Engineer: A methionine sits among valines, a leucine and an isoleucine on the strands of our target, large ribosomal subunit protein bL21.

The target sequence is: MYAVFQSGGKQHRVSEGQVVRLEKLEKATGETVEFDSVLMVVNGEDVKIGAPVVTGAKVVAEVVAQGRGDKIKIVKFRRRKHSRKQQGHRQWFTEVKITGIQA

The starting minibinder is: GEEEREELLHYAEQLIQAIMRAFRGSREVARYLARRLVSILKEAKSAREAYRLIKKLRDSVLRGLKFFDPSERDVERVKELFREILRVLRRMQ

Folding the sequences together gives this model.
Amino acid sequence: MYAVFQSGGKQHRVSEGQVVRLEKLEKATGETVEFDSVLMVVNGEDVKIGAPVVTGAKVVAEVVAQGRGDKIKIVKFRRRKHSRKQQGHRQWFTEVKITGIQA
Amino acid sequence: GEEEREELLHYAEQLIQAIMRAFRGSREVARYLARRLVSILKEAKSAREAYRLIKKLRDSVLRGLKFFDPSERDVERVKELFREILRVLRRMQ
Repeated sequence: MYAVFQSGGKQHRVSEGQVVRLEKLEKATGETVEFDSVLMVVNGEDVKIGAPVVTGAKVVAEVVAQGRGDKIKIVKFRRRKHSRKQQGHRQWFTEVKITGIQA
Repeated sequence: GEEEREELLHYAEQLIQAIMRAFRGSREVARYLARRLVSILKEAKSAREAYRLIKKLRDSVLRGLKFFDPSERDVERVKELFREILRVLRRMQ
């Protein structure tokens, strides 16, 4: 069984027990969150495709971490006689563990 | 008439194959959509009802395709076949 839900403008295909990294949510570690923007649920032969959301479906998760991601390389050009310098840019994220899919 | 029904069956068979190719990443989704197509064409009470339901199915198929990274060719073939079915159904109204 898996679902596709939307959070932070991105779509995530998930199954129960999976840990996924989402755009930052203002939630504490250990807090339960529910996502009702479920776009599709597939459970064997039982398929629900949203128009645009599957009414009554939700993905339930627990926040397991808040953090900053890996640096994104941003290249600044230095003319001639300079070495190229990389700048790090980190994005905040929230990791959640999927605890249930209700469809 | 009977000629339009045979034309519908012809396009429906091709559409089933196009759906199976476009959703090759999930047999479950492809079979569900194919069964929906067959059900609409067999059970609709009128060509007008079939037309409405096929439009809804088309929209569901195209939304669902977004999750399976389909080729442009597969998407265009699916769209073309839905268009042909809708054209036949419009003539039957």

Analyst: Every structure and binding effect we discuss is a prediction, and none is measured.

Engineer: Could V29I/Y32F, in binder helix 2, boost binding?

Analyst: No, it is predicted to reduce binding. Both original residues rest against target V47, and the mutant has no reliable pose. Either added bulk at 29 or the missing hydroxyl at 32 could be responsible.

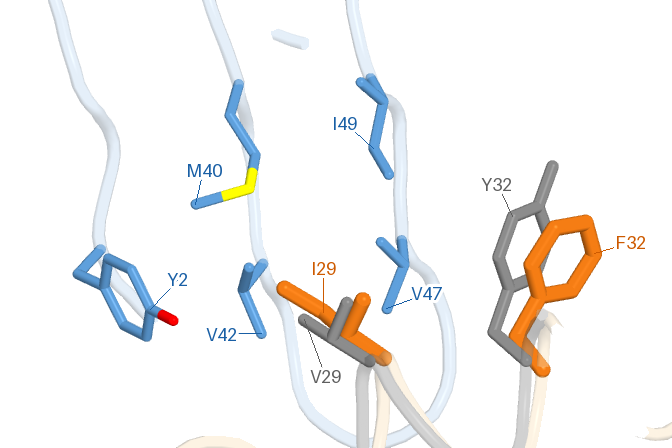
V29I/Y32F is overlaid on the earlier pose, with old side chains gray, new ones orange and target residues, including M40, V47 and I49, blue. Throughout, dashed lines are the polar contacts of just the one model drawn; the description keeps to bonds found in a majority of the models.

Engineer: What consequence does R31N/L33M, in the same helix, have?

Analyst: Predicted binding becomes weaker. Binder R31 forms a salt bridge with target E45, while L33 grazes target I49. The mutant's placement is uncertain. Losing the charge may matter, but the mutations aren't separated.

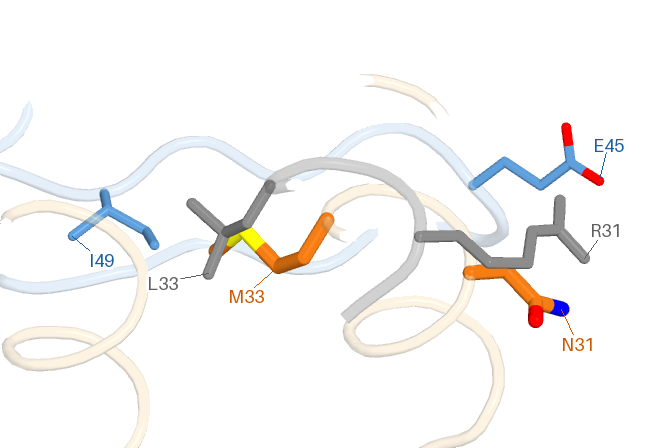
R31N/L33M is shown with target E45 and I49.

Engineer: Does F68W, in binder helix 3, hurt or help?

Analyst: It hurts, by prediction. The phenylalanine lies against target M40, and no clear pose emerges with tryptophan. Its larger ring may fit less comfortably.

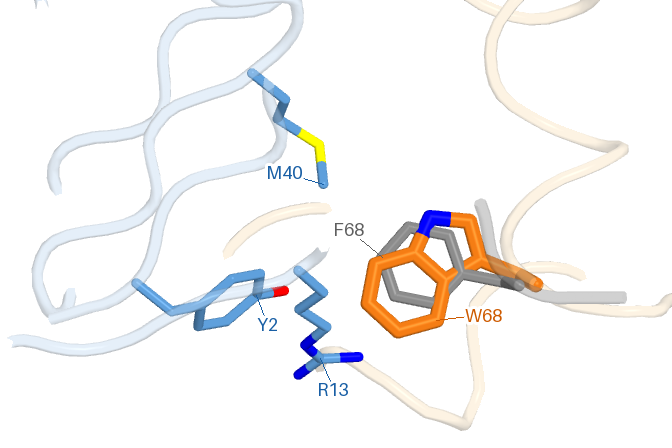
F68W is overlaid on the earlier pose near target Y2, R13 and M40.

Engineer: Is F68P worth pursuing?

Analyst: No, it is expected to bind worse, and its pose is unresolved. Proline removes the ring that meets target M40 and may also distort the helix.

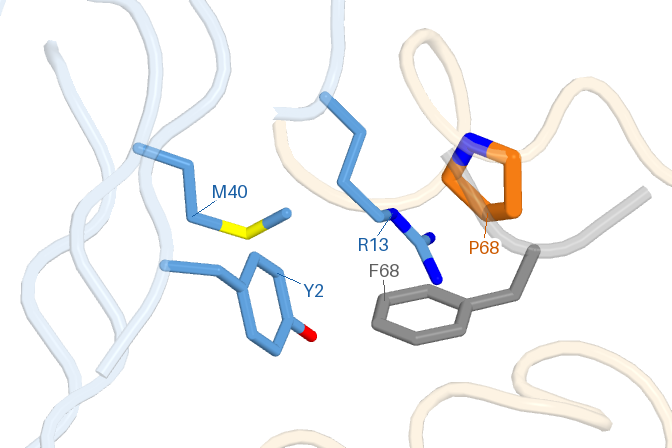
F68P is shown with target Y2, R13 and M40.

Engineer: Would K56D/G64L, in helix 3, make a stronger or weaker binder?

Analyst: Stronger, as modelled, so it becomes the baseline. Binder G64 hardly reaches target I49, whereas leucine packs against M40 and I49, plausibly filling a hydrophobic gap. Position 56 has no stable contact either way, though its contribution isn't isolated. Elsewhere, binder V29 gains target M40, binder Y32 gains target I49, and binder S60 replaces R63 in hydrogen bonding to the target's G50 backbone. Binder R63 also leaves target A51, and binder F67 leaves target L39.

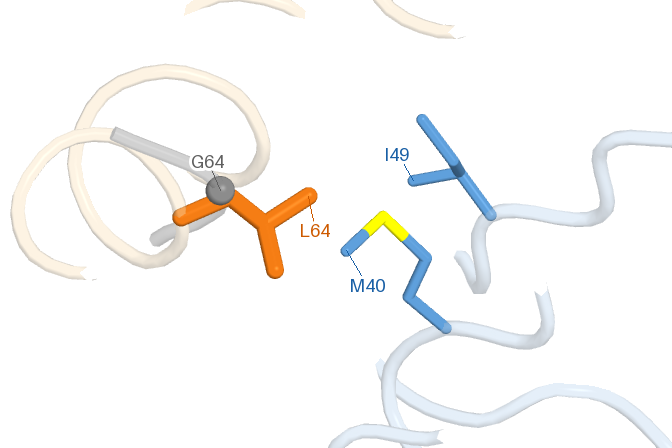
G64L is shown near target M40 and I49, with the old binder overlaid on the new pose.

Engineer: Is binding enhanced by R63K, in helix 3?

Analyst: Yes, predicted binding is enhanced, and the mutation is kept. Arginine only brushes target P52, but lysine hydrogen bonds to target Q6 and lies along Q11 and L39. Its compact amine may suit that polar spot while its carbon chain covers the leucine.

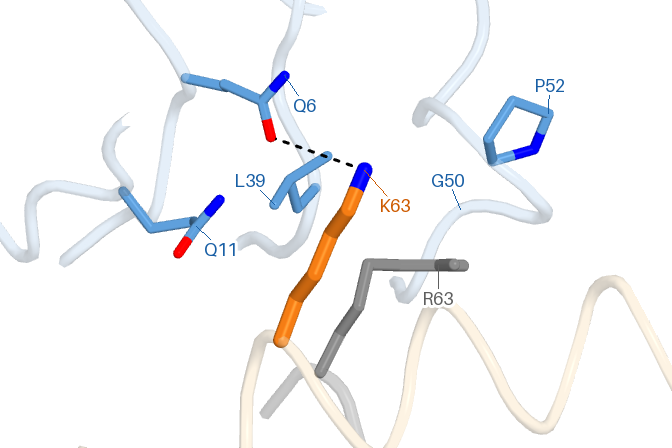
R63K is shown with target Q6, Q11, L39 and P52.

Engineer: Could K63Q/K66T boost binding?

Analyst: No, it is expected to reduce binding greatly, leaving no dependable pose. Binder K63 and K66 hydrogen bond to target Q6 and Q11, respectively. Shorter, neutral replacements may fail to reproduce those bonds, though neither mutation can be singled out.

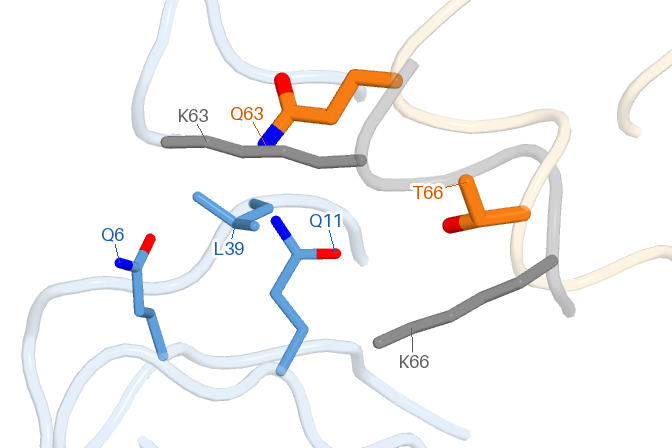
K63Q/K66T is shown with target Q6, Q11 and L39.

Engineer: What does L64M do to binding?

Analyst: Computed binding becomes much weaker. In the baseline, the leucine nestles among target V4, M40 and I49, while the mutant cannot be placed reliably. Methionine is hydrophobic too, so leucine's branched shape probably matters.

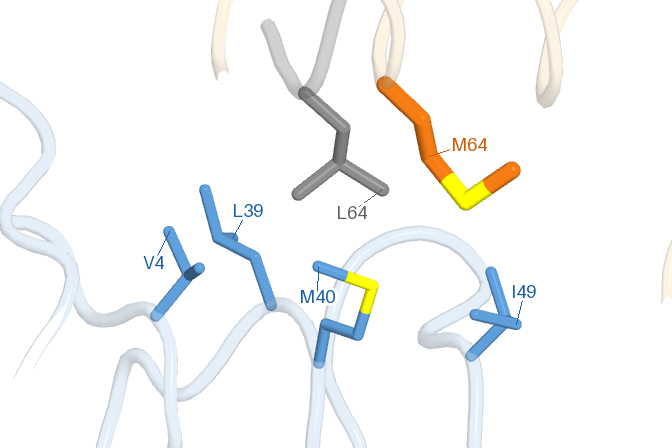
L64M is shown with target V4, M40 and I49.

Engineer: Does E28R, in helix 2, hurt or help?

Analyst: It is predicted to hurt. The glutamate sits against target E45 despite their like charges, and arginine keeps that packing while adding a salt bridge. That looks favorable, so the contacts don't explain the result.

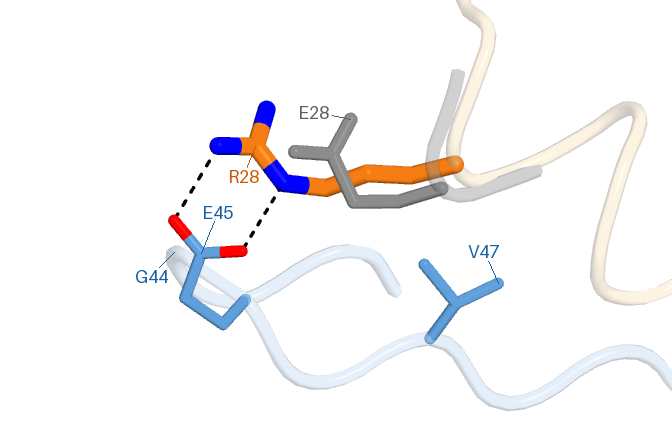
E28R is shown with target G44, E45 and V47.

Engineer: Is L64H/F67H worth pursuing?

Analyst: No, it is modelled to bind far worse, with no settled pose. Binder L64 meets target V4, M40 and I49. Binder F67 touches target V4, Q11, H12 and R13, and its backbone hydrogen bonds to R13. Polar histidines probably replace this packing poorly, at either position or both.

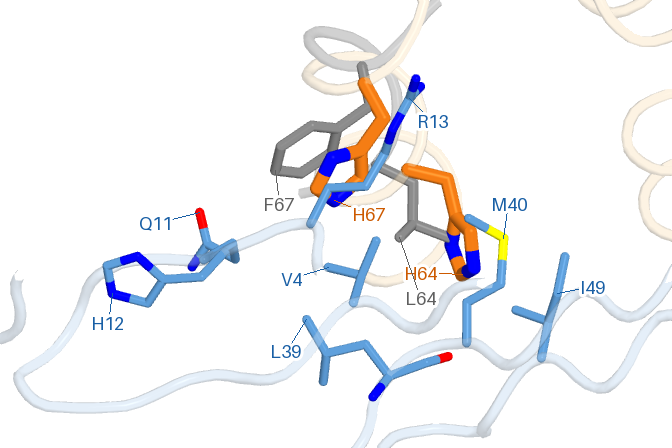
L64H/F67H is overlaid on the earlier pose near target V4, Q11, H12, R13, M40 and I49.

Engineer: Would you call the K63Y mutant stronger or weaker?

Analyst: Much weaker, by prediction, and its position on the target is unclear. A rigid ring probably cannot follow lysine's path along target Q11 and L39 to bond with Q6.

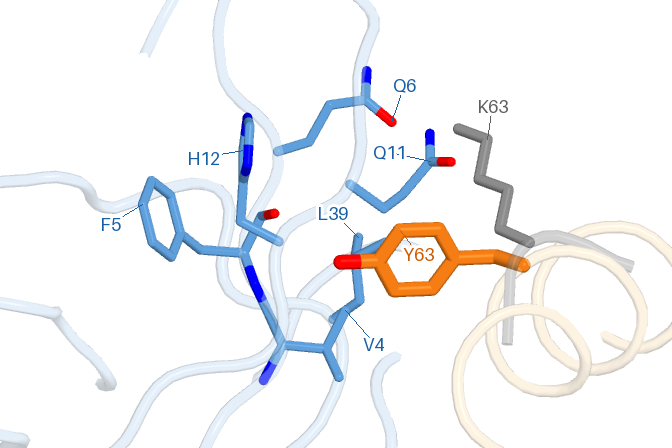
K63Y is overlaid on the earlier pose near target Q6, Q11 and L39.

Engineer: Is binding enhanced by E28A/Y32Q, in helix 2?

Analyst: Yes, computed binding is enhanced, making this the baseline. Alanine still touches target E45, without the like charge. Glutamine keeps tyrosine's packing against target V47 and I49 but loses its hydrogen bond to the I49 backbone. Binder R31 regains its salt bridge with target E45, while binder L64 loses target I49. Relieved repulsion might contribute, but E28R also removes that charge and fares worse, and Y32Q's share is unknown.

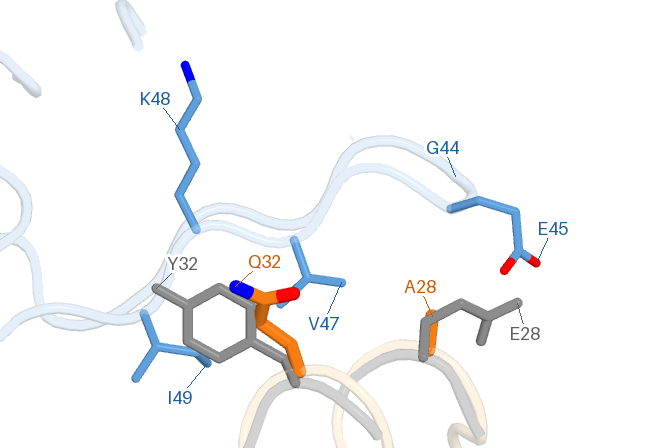
E28A/Y32Q is shown with target E45, V47 and I49.

Engineer: Could L64A boost binding?

Analyst: No, it is predicted to reduce binding sharply, and no convincing pose remains. Alanine is presumably too short to fill leucine's place against target V4 and M40.

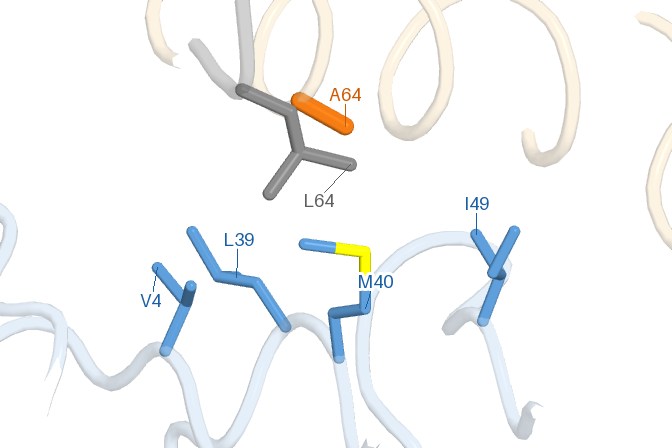
L64A is shown with target V4, M40 and I49.

Engineer: What consequence does R36M, in helix 2, have?

Analyst: Predicted binding becomes stronger, and the mutation joins the baseline. Arginine only skims target A51, whereas methionine settles against I49, plausibly extending the hydrophobic interface. Binder D56 now meets target A51, and binder S60 recovers its hydrogen bond to the target's G50 backbone, which is missing in the previous baseline.

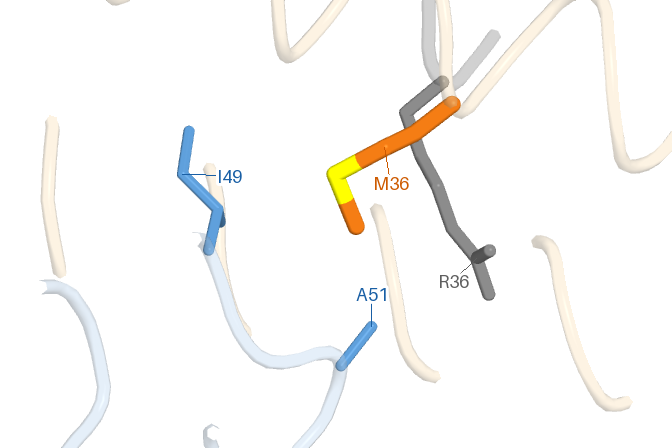
R36M is shown with target I49 and A51.

Engineer: Does L41I/L62V hurt or help?

Analyst: Neither. Expected binding is about the same, so the baseline stays. These binder positions, in helices 2 and 3, make no lasting target contact before or after, which may explain the tolerance.

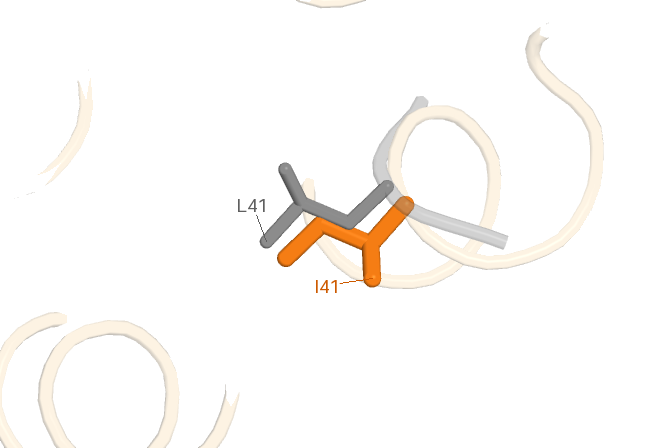
L41I is shown with no target residue near enough to draw.

Engineer: Is K63R/F68W worth pursuing?

Analyst: No, it is predicted to bind far worse. Arginine still lies along target Q11 and L39 but lacks the hydrogen bond to Q6, and tryptophan still meets target M40. Earlier single mutants favor lysine and phenylalanine here, so both mutations may cost something.

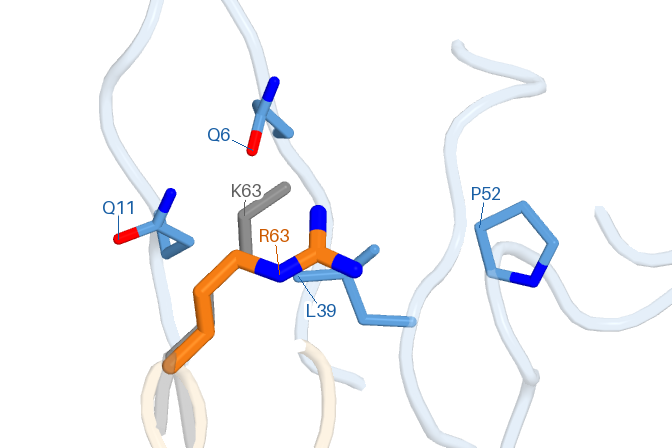
K63R is shown with target Q6, Q11, L39 and P52.

Engineer: Which design is best overall?

Analyst: The one carrying E28A/Y32Q/R36M/K56D/R63K/G64L, which has a confidently modelled interface and far better predicted binding than the start.

Its sequence is: GEEEREELLHYAEQLIQAIMRAFRGSRAVARQLARMLVSILKEAKSAREAYRLIKDLRDSVLKLLKFFDPSERDVERVKELFREILRVLRRMQ

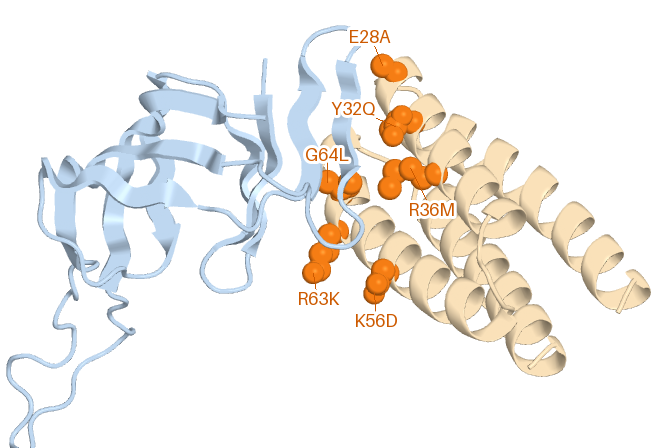
The final complex shows the target in pale blue and the binder in pale orange, with side chains changed from the start as orange spheres.

Engineer: What does this target want from a binder?

Analyst: The predictions favor closely fitted hydrophobic cover over target V4, M40, V47 and I49. Binder helix 3 supplies leucine at 64 and phenylalanines at 67 and 68, while helix 2 adds V29, Q32, L33 and M36. Around that patch, they favor binder lysines at 63 and 66 for target Q6 and Q11. The best design also pairs binder S60 with the target's G50 backbone, and binder R31 and a small, neutral A28 with target E45.

They disfavor methionine or alanine at binder position 64, arginine or tyrosine at 63, tryptophan or proline at 68, and arginine at 28 despite its salt bridge. They also argue against the pairs L64H/F67H, K63Q/K66T, V29I/Y32F and R31N/L33M.